# Side-chain swaps in a minibinder against TsaE

The target is the tRNA threonylcarbamoyladenosine biosynthesis protein TsaE from Actinomycetota: MIVVEAPTPGDTRRIGRALAGLVQPGDIILLSGSLGAGKTVLAAGIGEGIGVAEPLTSPSFVLARHYRDGFMPLLHADVYRIGSAGEFEDLDLIEAARDGVLLIEWGDVVAGRLPDTCLSVEIEGGGDGTRTIRLRPSEPWSGRPLEPAMREAARGARG

The starting design is an 89-residue minibinder: EEEEEEEEKKKEKLKRRIILLLRGEDSPILEEILDGLTYEQLEEFEKKVLENPEEAFDLLLEFYPDEEIVEELKEEMKEYLEKLGEEFQ

Predicted structure:
């Protein structure tokens, strides 16, 4: 498990940009944390790093949005209001995102319906505005320089 | 006949995905419009919903003959979008 701190939303976004440099097609990233913890800010950083022109601020009127203008496709979903695991399965998001990366906000709610190859990212607020970001890589990530990249991105925040 | 049943099942699954994507479980208008589309039209609509949802309803005007019903759906979804944007930011 990798743990880094992000004192500002800009730091959270920079960590997301660094993470984008390591993603590969087929990856699934689960973003968890309480409302307002910074999940969408991290997702926006990932979108920037992939080169998506529009900010990933929120889905428009849909549960999921597919962006294809970066260096790989990105499917961003927010499953907070999904009513059941069956509804999640009916959406078939893994198949829809097979040629790129799938980002799921509130991913802990549906984690039991996803392969164990996901990257899990938990964002926790400290009450002073600082965020603690915990990354739990699975086996496909073990050959990637995730920890050095996260440490470098976090260090850039403060020096 | 077995092939027709399989195609109908595929169409129903696709309609279900679109309804879930749009949070339209309580929208009879959405169900009526989707029932009137071909499988190929539904595939094109789903792709547009995911990639550029604001333009997706313009696509429905090309596929569905009752323009007034499509405009009514657009108004329904506009209100829903504003509410979702506020709750999940």
């Amino acid at each position: 498990m990798i743990v880094v701190e992000a004192p500002t939303p800009g730091d959270t976004r920079r960590i997301g940009r660094a993470l984008a440099g390591l993603v590969q097609p087929g990856d699934i990233i689960l973003l968890s944390g309480s409302l307002g913890a910074g999940k969408t800010v991290l997702a926006a950083g990932i979108g920037e790093g992939i080169g998506v022109a529009e900010p990933l601020t929120s889905p428009s009127f849909v549960l999921a949005r597919h962006y294809r203008d970066g260096f790989m496709p990105l499917l961003h979903a927010d499953v907070y209001r999904i009513g059941s695991a069956g509804e999640f399965e009916d959406l078939d998001l893994i198949e829809a995102a097979r040629d790129g990366v799938l980002l799921i906000e509130w991913g802990d709610v549906v984690a039991g319906r996803l392969p164990d190859t996901c990257l899990s990212v938990e964002i926790e607020g400290g009450g002073d505005g600082t965020r603690t970001i915990r990354l739990r890589p699975s086996e496909p990530w073990s050959g990637r320089p995730l920890e050095p990249a996260m440490r470098e991105a976090a260090r850039g925040a403060r020096g | 006949e077995e092939e027709e049943e399989e195609e109908e099942k595929k169409k129903e699954k696709l309609k279900r995905r679109i309804i879930l994507l749009l949070r339209g479980e309580d929208s009879p208008i959405l169900e009526e419009i989707l029932d009137g589309l071909t499988y190929e039209q539904l595939e094109e609509f789903e792709k547009k919903v995911l990639e550029n949802p604001e333009e997706a309803f313009d696509l429905l005007l090309e596929f569905y003959p009752d323009e007034e019903i499509v405009e009514e759906l657009k108004e329904e979804m506009k209100e829903y979008l504003e509410k979702l944007g506020e709750e999940f930011q």

The target site combines an exposed aromatic and aliphatic stretch (Phe61, Val62, Leu63), a strand (Ala64 to His66), and a helical patch where Leu91 lies among the acidic Glu87 and Asp90. Asp78, Tyr80, Arg68 and Arg81 lie nearby. Every structure and binding effect described here is computed by a predictive model, not measured. All swaps are in the binder, and each mutant is compared with the running best, initially the starting design.

## Arg17→His

Arg17, in helix 1, lies against the target's Asp90 and Leu91. With histidine, predicted affinity decreases sharply. The model cannot place the mutant reliably, but a short, mostly neutral ring is probably a poor substitute for a long, positive side chain at this acidic patch.

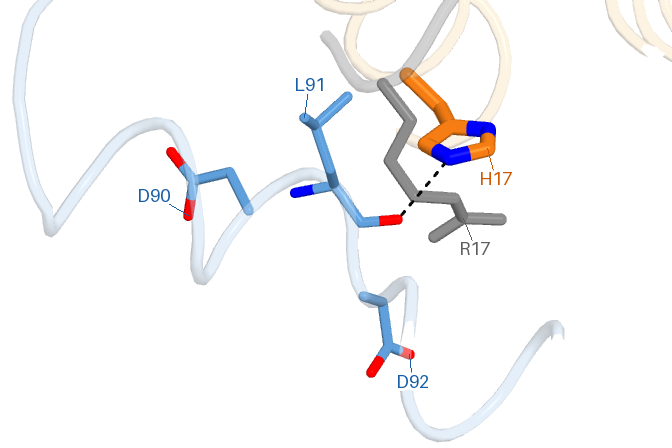
Arg17→His beside target Asp90, Leu91 and Asp92, with the old side chain gray, the new one orange and target residues blue. Each close-up shows one of several predicted models, with close polar atoms joined by dashes; the description keeps to bonds found in a majority of the models.

## Leu21→Phe/Leu22→Phe/Arg23→Trp/Val49→Ile

Leu21 touches the target's Leu91 and forms a backbone hydrogen bond with its Leu63. Leu22 grazes target Phe61 and Val62, Arg23 meets Leu63 and Arg81, and Val49 rests on Val62. The mutant is predicted to bind more weakly. Its pose is uncertain; the added bulk may crowd the interface, though no single swap can be blamed.

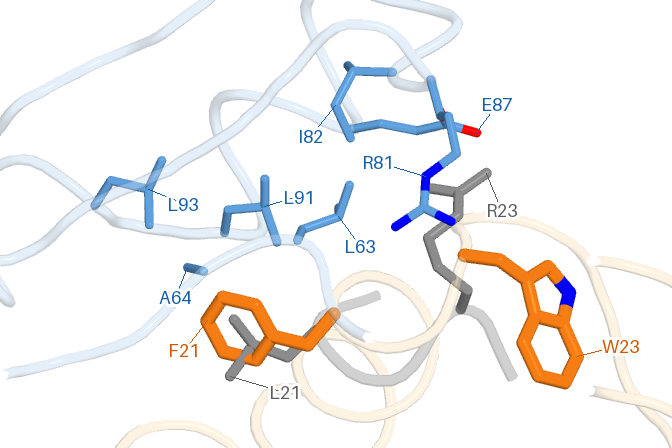
Leu21→Phe and Arg23→Trp near target Leu63, Arg81 and Leu91.

## Arg23→Lys/Glu25→Ile/Pro53→Ala/Phe57→Arg

Arg23 hydrogen-bonds to the backbone of target Arg81, Glu25 sits near the like-charged target Glu87, and Pro53 and Phe57 both touch target Phe61. Predicted binding is essentially unchanged. Lys23 bonds instead to the target's Ser60 backbone, Ala53 still reaches Phe61, and Ile25 and Arg57 make no lasting contact. Relief of repulsion may offset lost packing. The starting design is retained.

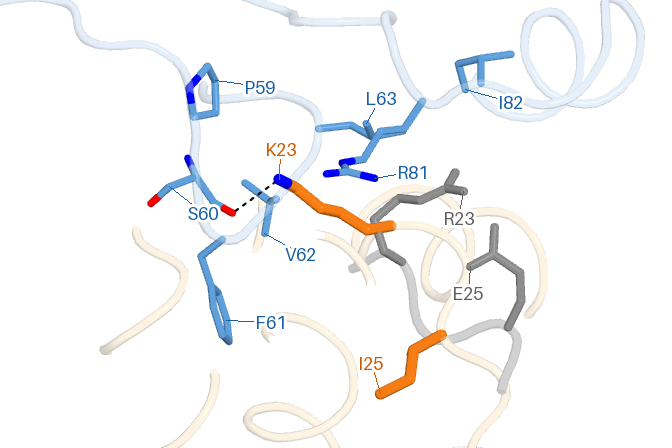
Arg23→Lys and Glu25→Ile near target Ser60, Val62, Leu63 and Arg81.

## Glu51→Asn

Glu51, in helix 3, forms a salt bridge with target Arg68 and a hydrogen bond to Arg65 through its backbone. Predicted affinity decreases. No dependable pose emerges, but neutral asparagine cannot form the salt bridge, which suggests that the charge matters.

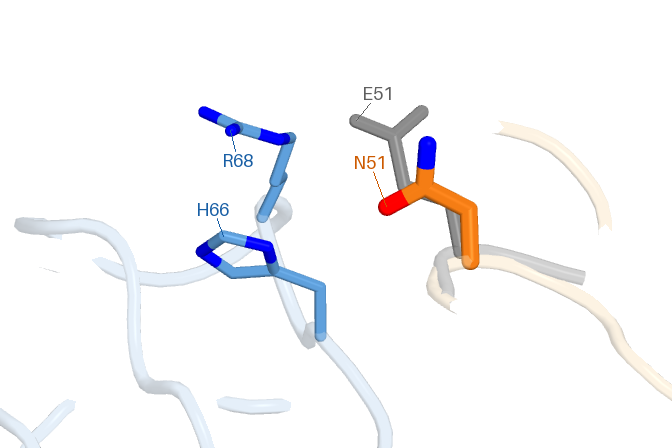
Glu51→Asn near target His66 and Arg68.

## Pro53→Gly/Met77→His

The loop residue Pro53 contacts target Phe61, Val62 and Arg65, while Met77 in helix 5 leans on Phe61. Predicted binding is stronger, and this mutant becomes the running best. His77 keeps the ring contact and adds a hydrogen bond to the Phe61 backbone. Gly53 only brushes the target, while binder Glu54 now reaches Phe61. The new bond or a more flexible loop could account for the gain.

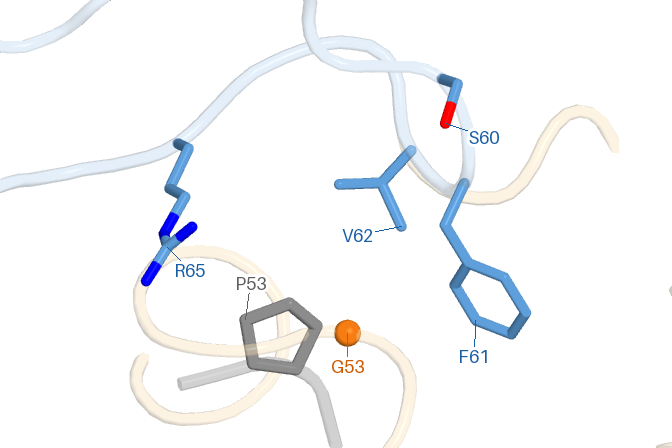
Pro53→Gly beside target Phe61, Val62 and Arg65.

## Leu22→Phe

In the running best, Leu22 in helix 1 just reaches target Val62. With phenylalanine, predicted affinity increases, and the swap is carried forward. Phe22 lies against both Phe61 and Val62, and binder Leu21 gains contact with target Leu63. The larger ring probably fills underused hydrophobic space, outweighing the loss of Glu51's backbone bond and Glu54's contact. This swap alone therefore seems unlikely to explain the earlier weakened mutant that contained it.

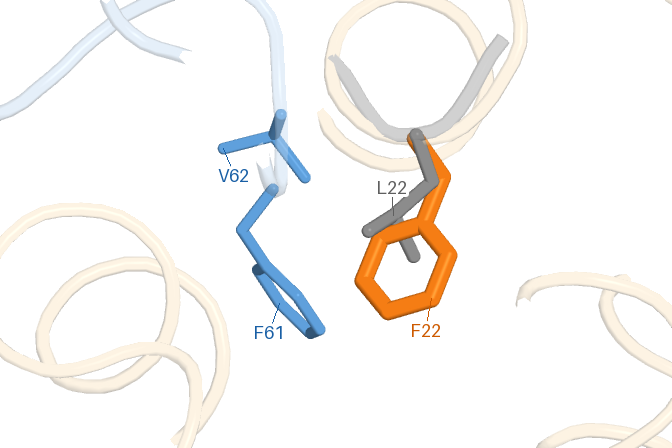
Leu22→Phe beside target Phe61 and Val62.

## Leu20→Tyr/Leu50→Met/Glu51→Gln/Leu81→Ala

Leu20 sits against target Glu87, Asp90 and Leu91. Leu50 touches target Ala64 and bonds backbone to backbone with His66, Glu51 pairs with Arg68, and Leu81 skims Ser60 and Phe61. This mutant is predicted to bind much more weakly. Its placement is unreliable, leaving the lost charge at position 51 and the bulky ring at 20 as plausible but unseparated causes.

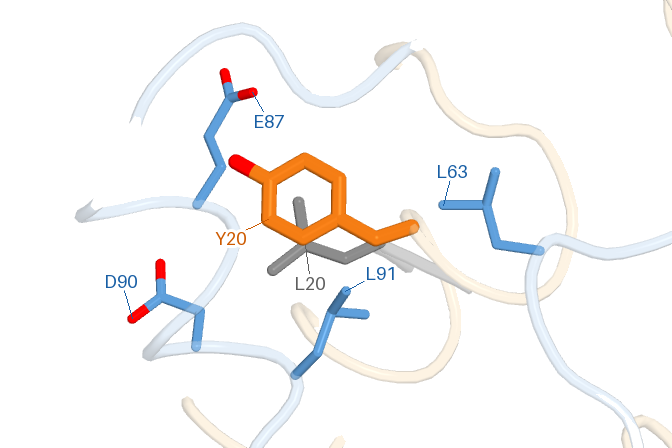
Leu20→Tyr near target Glu87, Asp90 and Leu91.

## Leu20→Ile/Glu51→Arg/Leu81→Ala/Leu84→Ile

Leu20, Glu51 and Leu81 start from the contacts just described, and Leu84 rests on target Arg81. Predicted binding is weaker. Ile20 and Ile84 keep their partners and Ala81 touches target Phe61, but Arg51 puts a positive charge beside target Arg68. Binder Leu21 also loses its packing against Leu63, and Phe22 against Phe61. Repulsion in place of a salt bridge probably contributes.

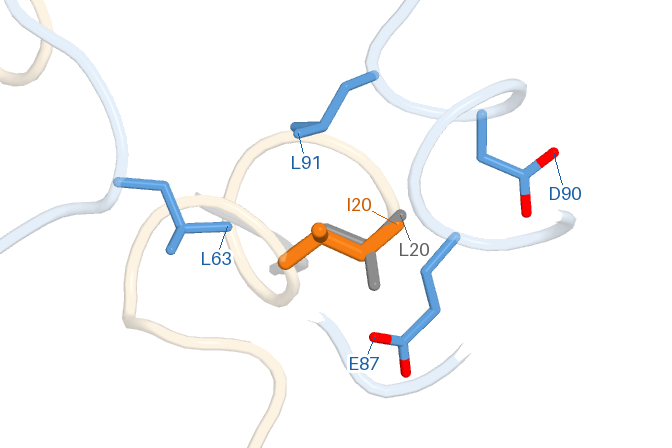
Leu20→Ile near target Glu87, Asp90 and Leu91.

## Glu32→Lys/Asn52→Leu/Glu75→Lys/Phe88→Val

Of these residues, only Phe88 consistently touches the target, at Tyr80 and Arg81. The mutant is predicted to bind more tightly and becomes the running best. Val88 meets target Leu35 instead, binder Glu54 regains Phe61, and the other new side chains stay off the interface. The binder's reduced negative charge may suit the acidic parts of the site, but the contacts offer no clear explanation.

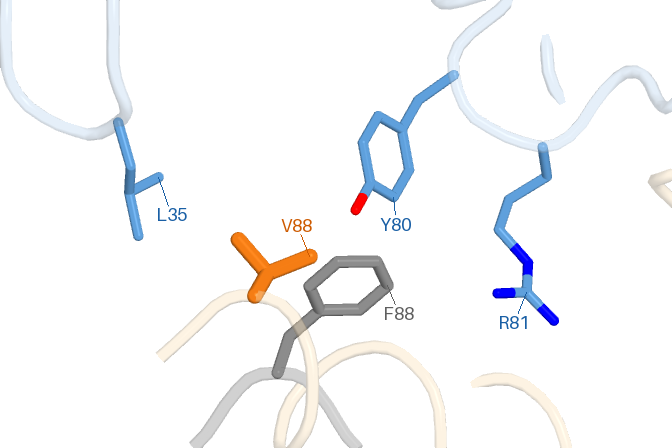
Phe88→Val with target Leu35, Tyr80 and Arg81.

## Lys11→Arg/Glu67→Lys

Neither Lys11 in helix 1 nor Glu67 in helix 5 has a persistent target partner. Predicted affinity decreases steeply. The replacements have none either, yet binder Leu21 loses its packing against target Val62 and Leu63. An indirect shift is possible, although the size of the effect is unexplained. Added positive charge is evidently no general remedy.

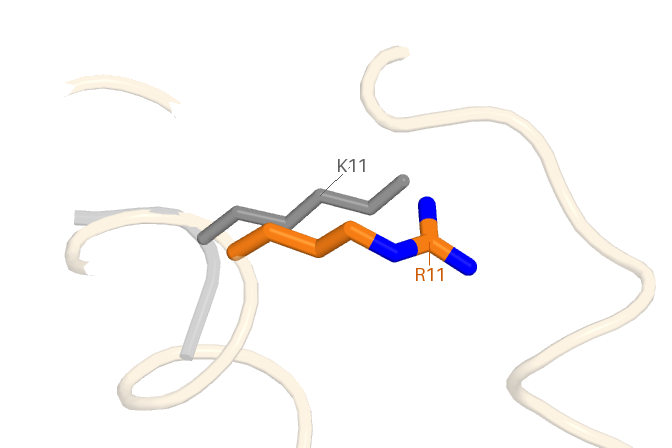
Lys11→Arg, with no target residue close enough to be drawn.

## Leu20→Val

Leu20 spans target Glu87, Asp90 and Leu91. With valine, predicted binding is weaker. Val20 no longer reaches Asp90, although binder Arg17 picks up that contact; Leu21 loses target Val62 and Val88 loses Leu35. Valine is shorter and less favorable in helices, so leucine's reach and shape probably suit this patch better.

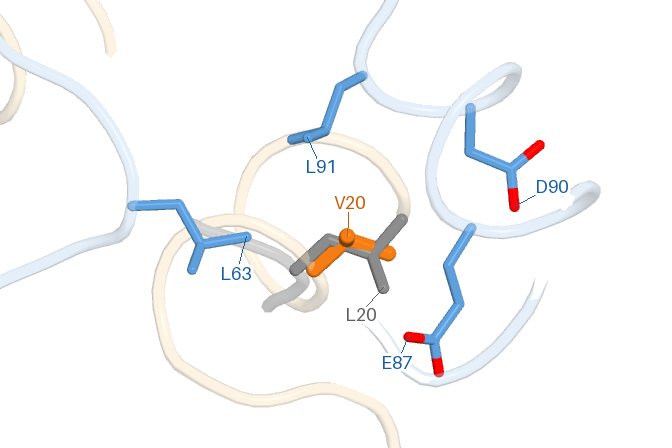
Leu20→Val near target Glu87, Asp90 and Leu91.

## Leu21→Met/Glu51→Pro

Leu21 nestles among target Val62, Leu63 and Leu91, and Glu51 holds its salt bridge to Arg68. The mutant is predicted to bind far more weakly. The model settles on no trustworthy arrangement. Proline removes the charge and may distort helix 3, while flexible methionine may fit less snugly; either could be responsible.

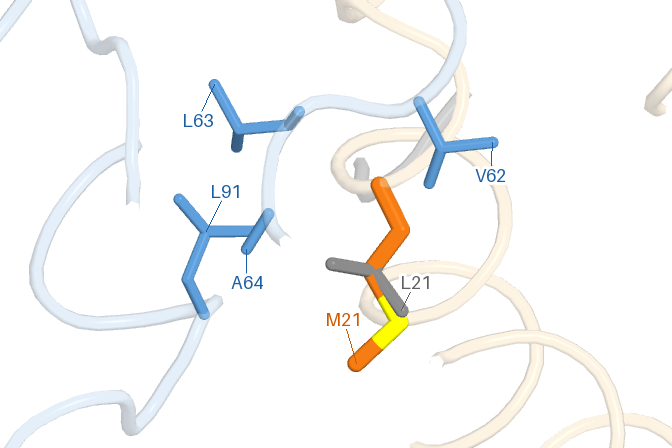
Leu21→Met among target Val62, Leu63, Ala64 and Leu91.

## Glu25→Phe/Lys78→Ile

Glu25, in a loop, and Lys78, in helix 5, lack stable target contacts in the running best. Predicted affinity decreases. Phe25 finds no partner, while Ile78 reaches target Phe61 and binder Arg23 gains bonds to the target backbone. However, binder Arg16 and Leu20 lose packing against Asp90, and Leu21 against Val62. The new contacts apparently do not compensate for this disturbance of helix 1.

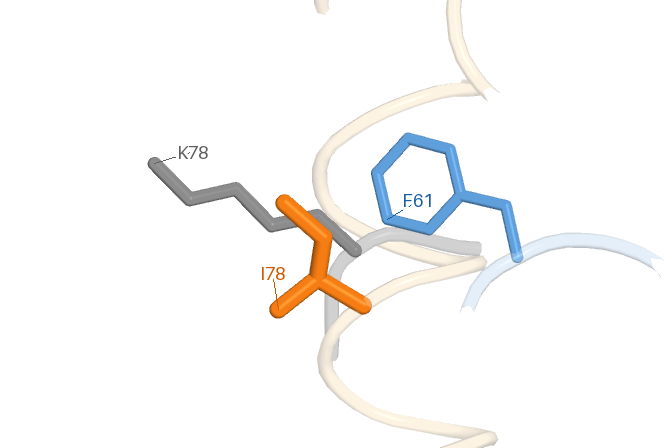
Lys78→Ile beside target Phe61.

## Glu2→Ser/Asp35→Ser/Glu43→Lys/Glu86→Tyr

None of these acidic residues engages the target consistently. Predicted binding is weaker for the mutant. Only Tyr86 finds a partner, target Ser60, while binder Val88 loses Leu35. These small changes do not clearly explain the result.

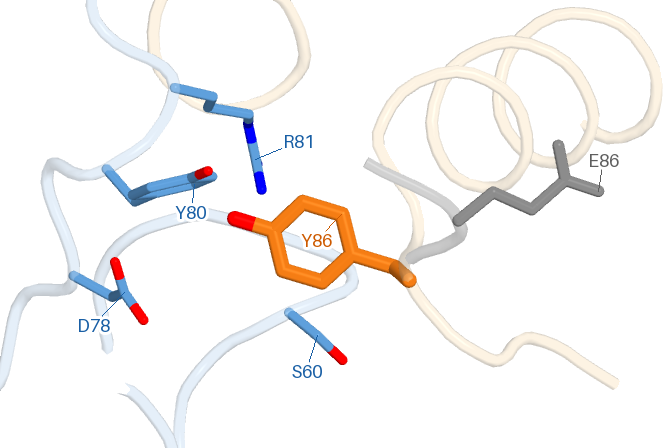
Glu86→Tyr near target Ser60, Asp78, Tyr80 and Arg81, with the old binder laid onto the new pose.

## Lys74→Arg/Leu84→Ile/Glu86→Tyr/Glu87→Lys

Lys74 and Glu86 have no regular target partner. Leu84 touches target Arg81, with which the binder's Glu87 forms a salt bridge. Predicted affinity increases, making this mutant the running best. Tyr86 now hydrogen-bonds to target Asp78 and lies along Arg81, which Ile84 also touches. Lys87 gives up the salt bridge and grazes Ser60, Arg74 stays clear, and Val88 loses Leu35. Binder Arg23 gains a salt bridge to target Asp78 and bonds to the Ser60 and Asp78 backbones.

This polar network probably drives the gain. Ile84 and Tyr86 each appeared in a mutant with weaker predicted binding, so any benefit from them seems to depend on the accompanying swaps.

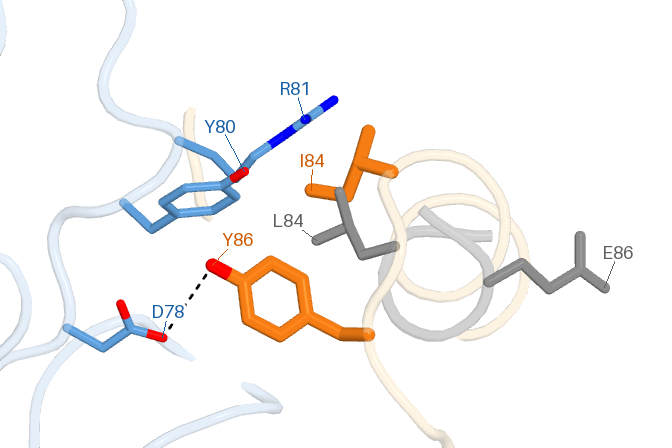
Glu86→Tyr and Leu84→Ile near target Asp78, Tyr80 and Arg81, with the old binder laid onto the new pose.

## The final design

The last mutant is the overall best, with a confidently modelled interface and much stronger predicted binding than the start. It carries Leu22→Phe/Glu32→Lys/Asn52→Leu/Pro53→Gly/Lys74→Arg/Glu75→Lys/Met77→His/Leu84→Ile/Glu86→Tyr/Glu87→Lys/Phe88→Val.

Final sequence: EEEEEEEEKKKEKLKRRIILLFRGEDSPILEKILDGLTYEQLEEFEKKVLELGEEAFDLLLEFYPDEEIVEELRKEHKEYLEKIGYKVQ

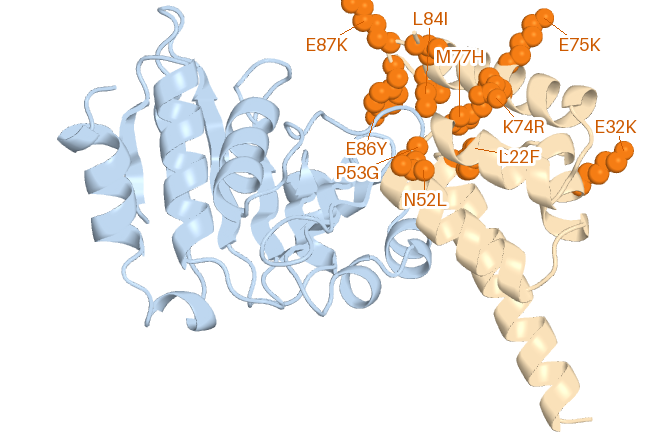
The whole final complex, with the target pale blue, the binder pale orange and side chains that differ from the start as orange spheres.

## What TsaE wants from a binder

The predictions favor close coverage of target Phe61 and Val62. An aromatic ring at binder position 22 has the most direct support, with Val49, Phe57, His77 and Leu81 completing the surroundings. Binder Leu21 and Leu50 anchor the interface through backbone bonds to target Leu63 and His66.

Around this core, the predictions favor a long, basic Arg17 and a leucine at position 20 against the target's helical patch, and an acidic residue at 51 facing target Arg68. Arg23 and Tyr86 provide hydrogen-bond donors for target Asp78, although their separate contributions are untested.

The changes to avoid are shortening positions 17 or 20, removing or reversing the charge at 51, and enlarging several central side chains at once. Swaps away from the interface also need checking, since they can lower predicted affinity without touching the target.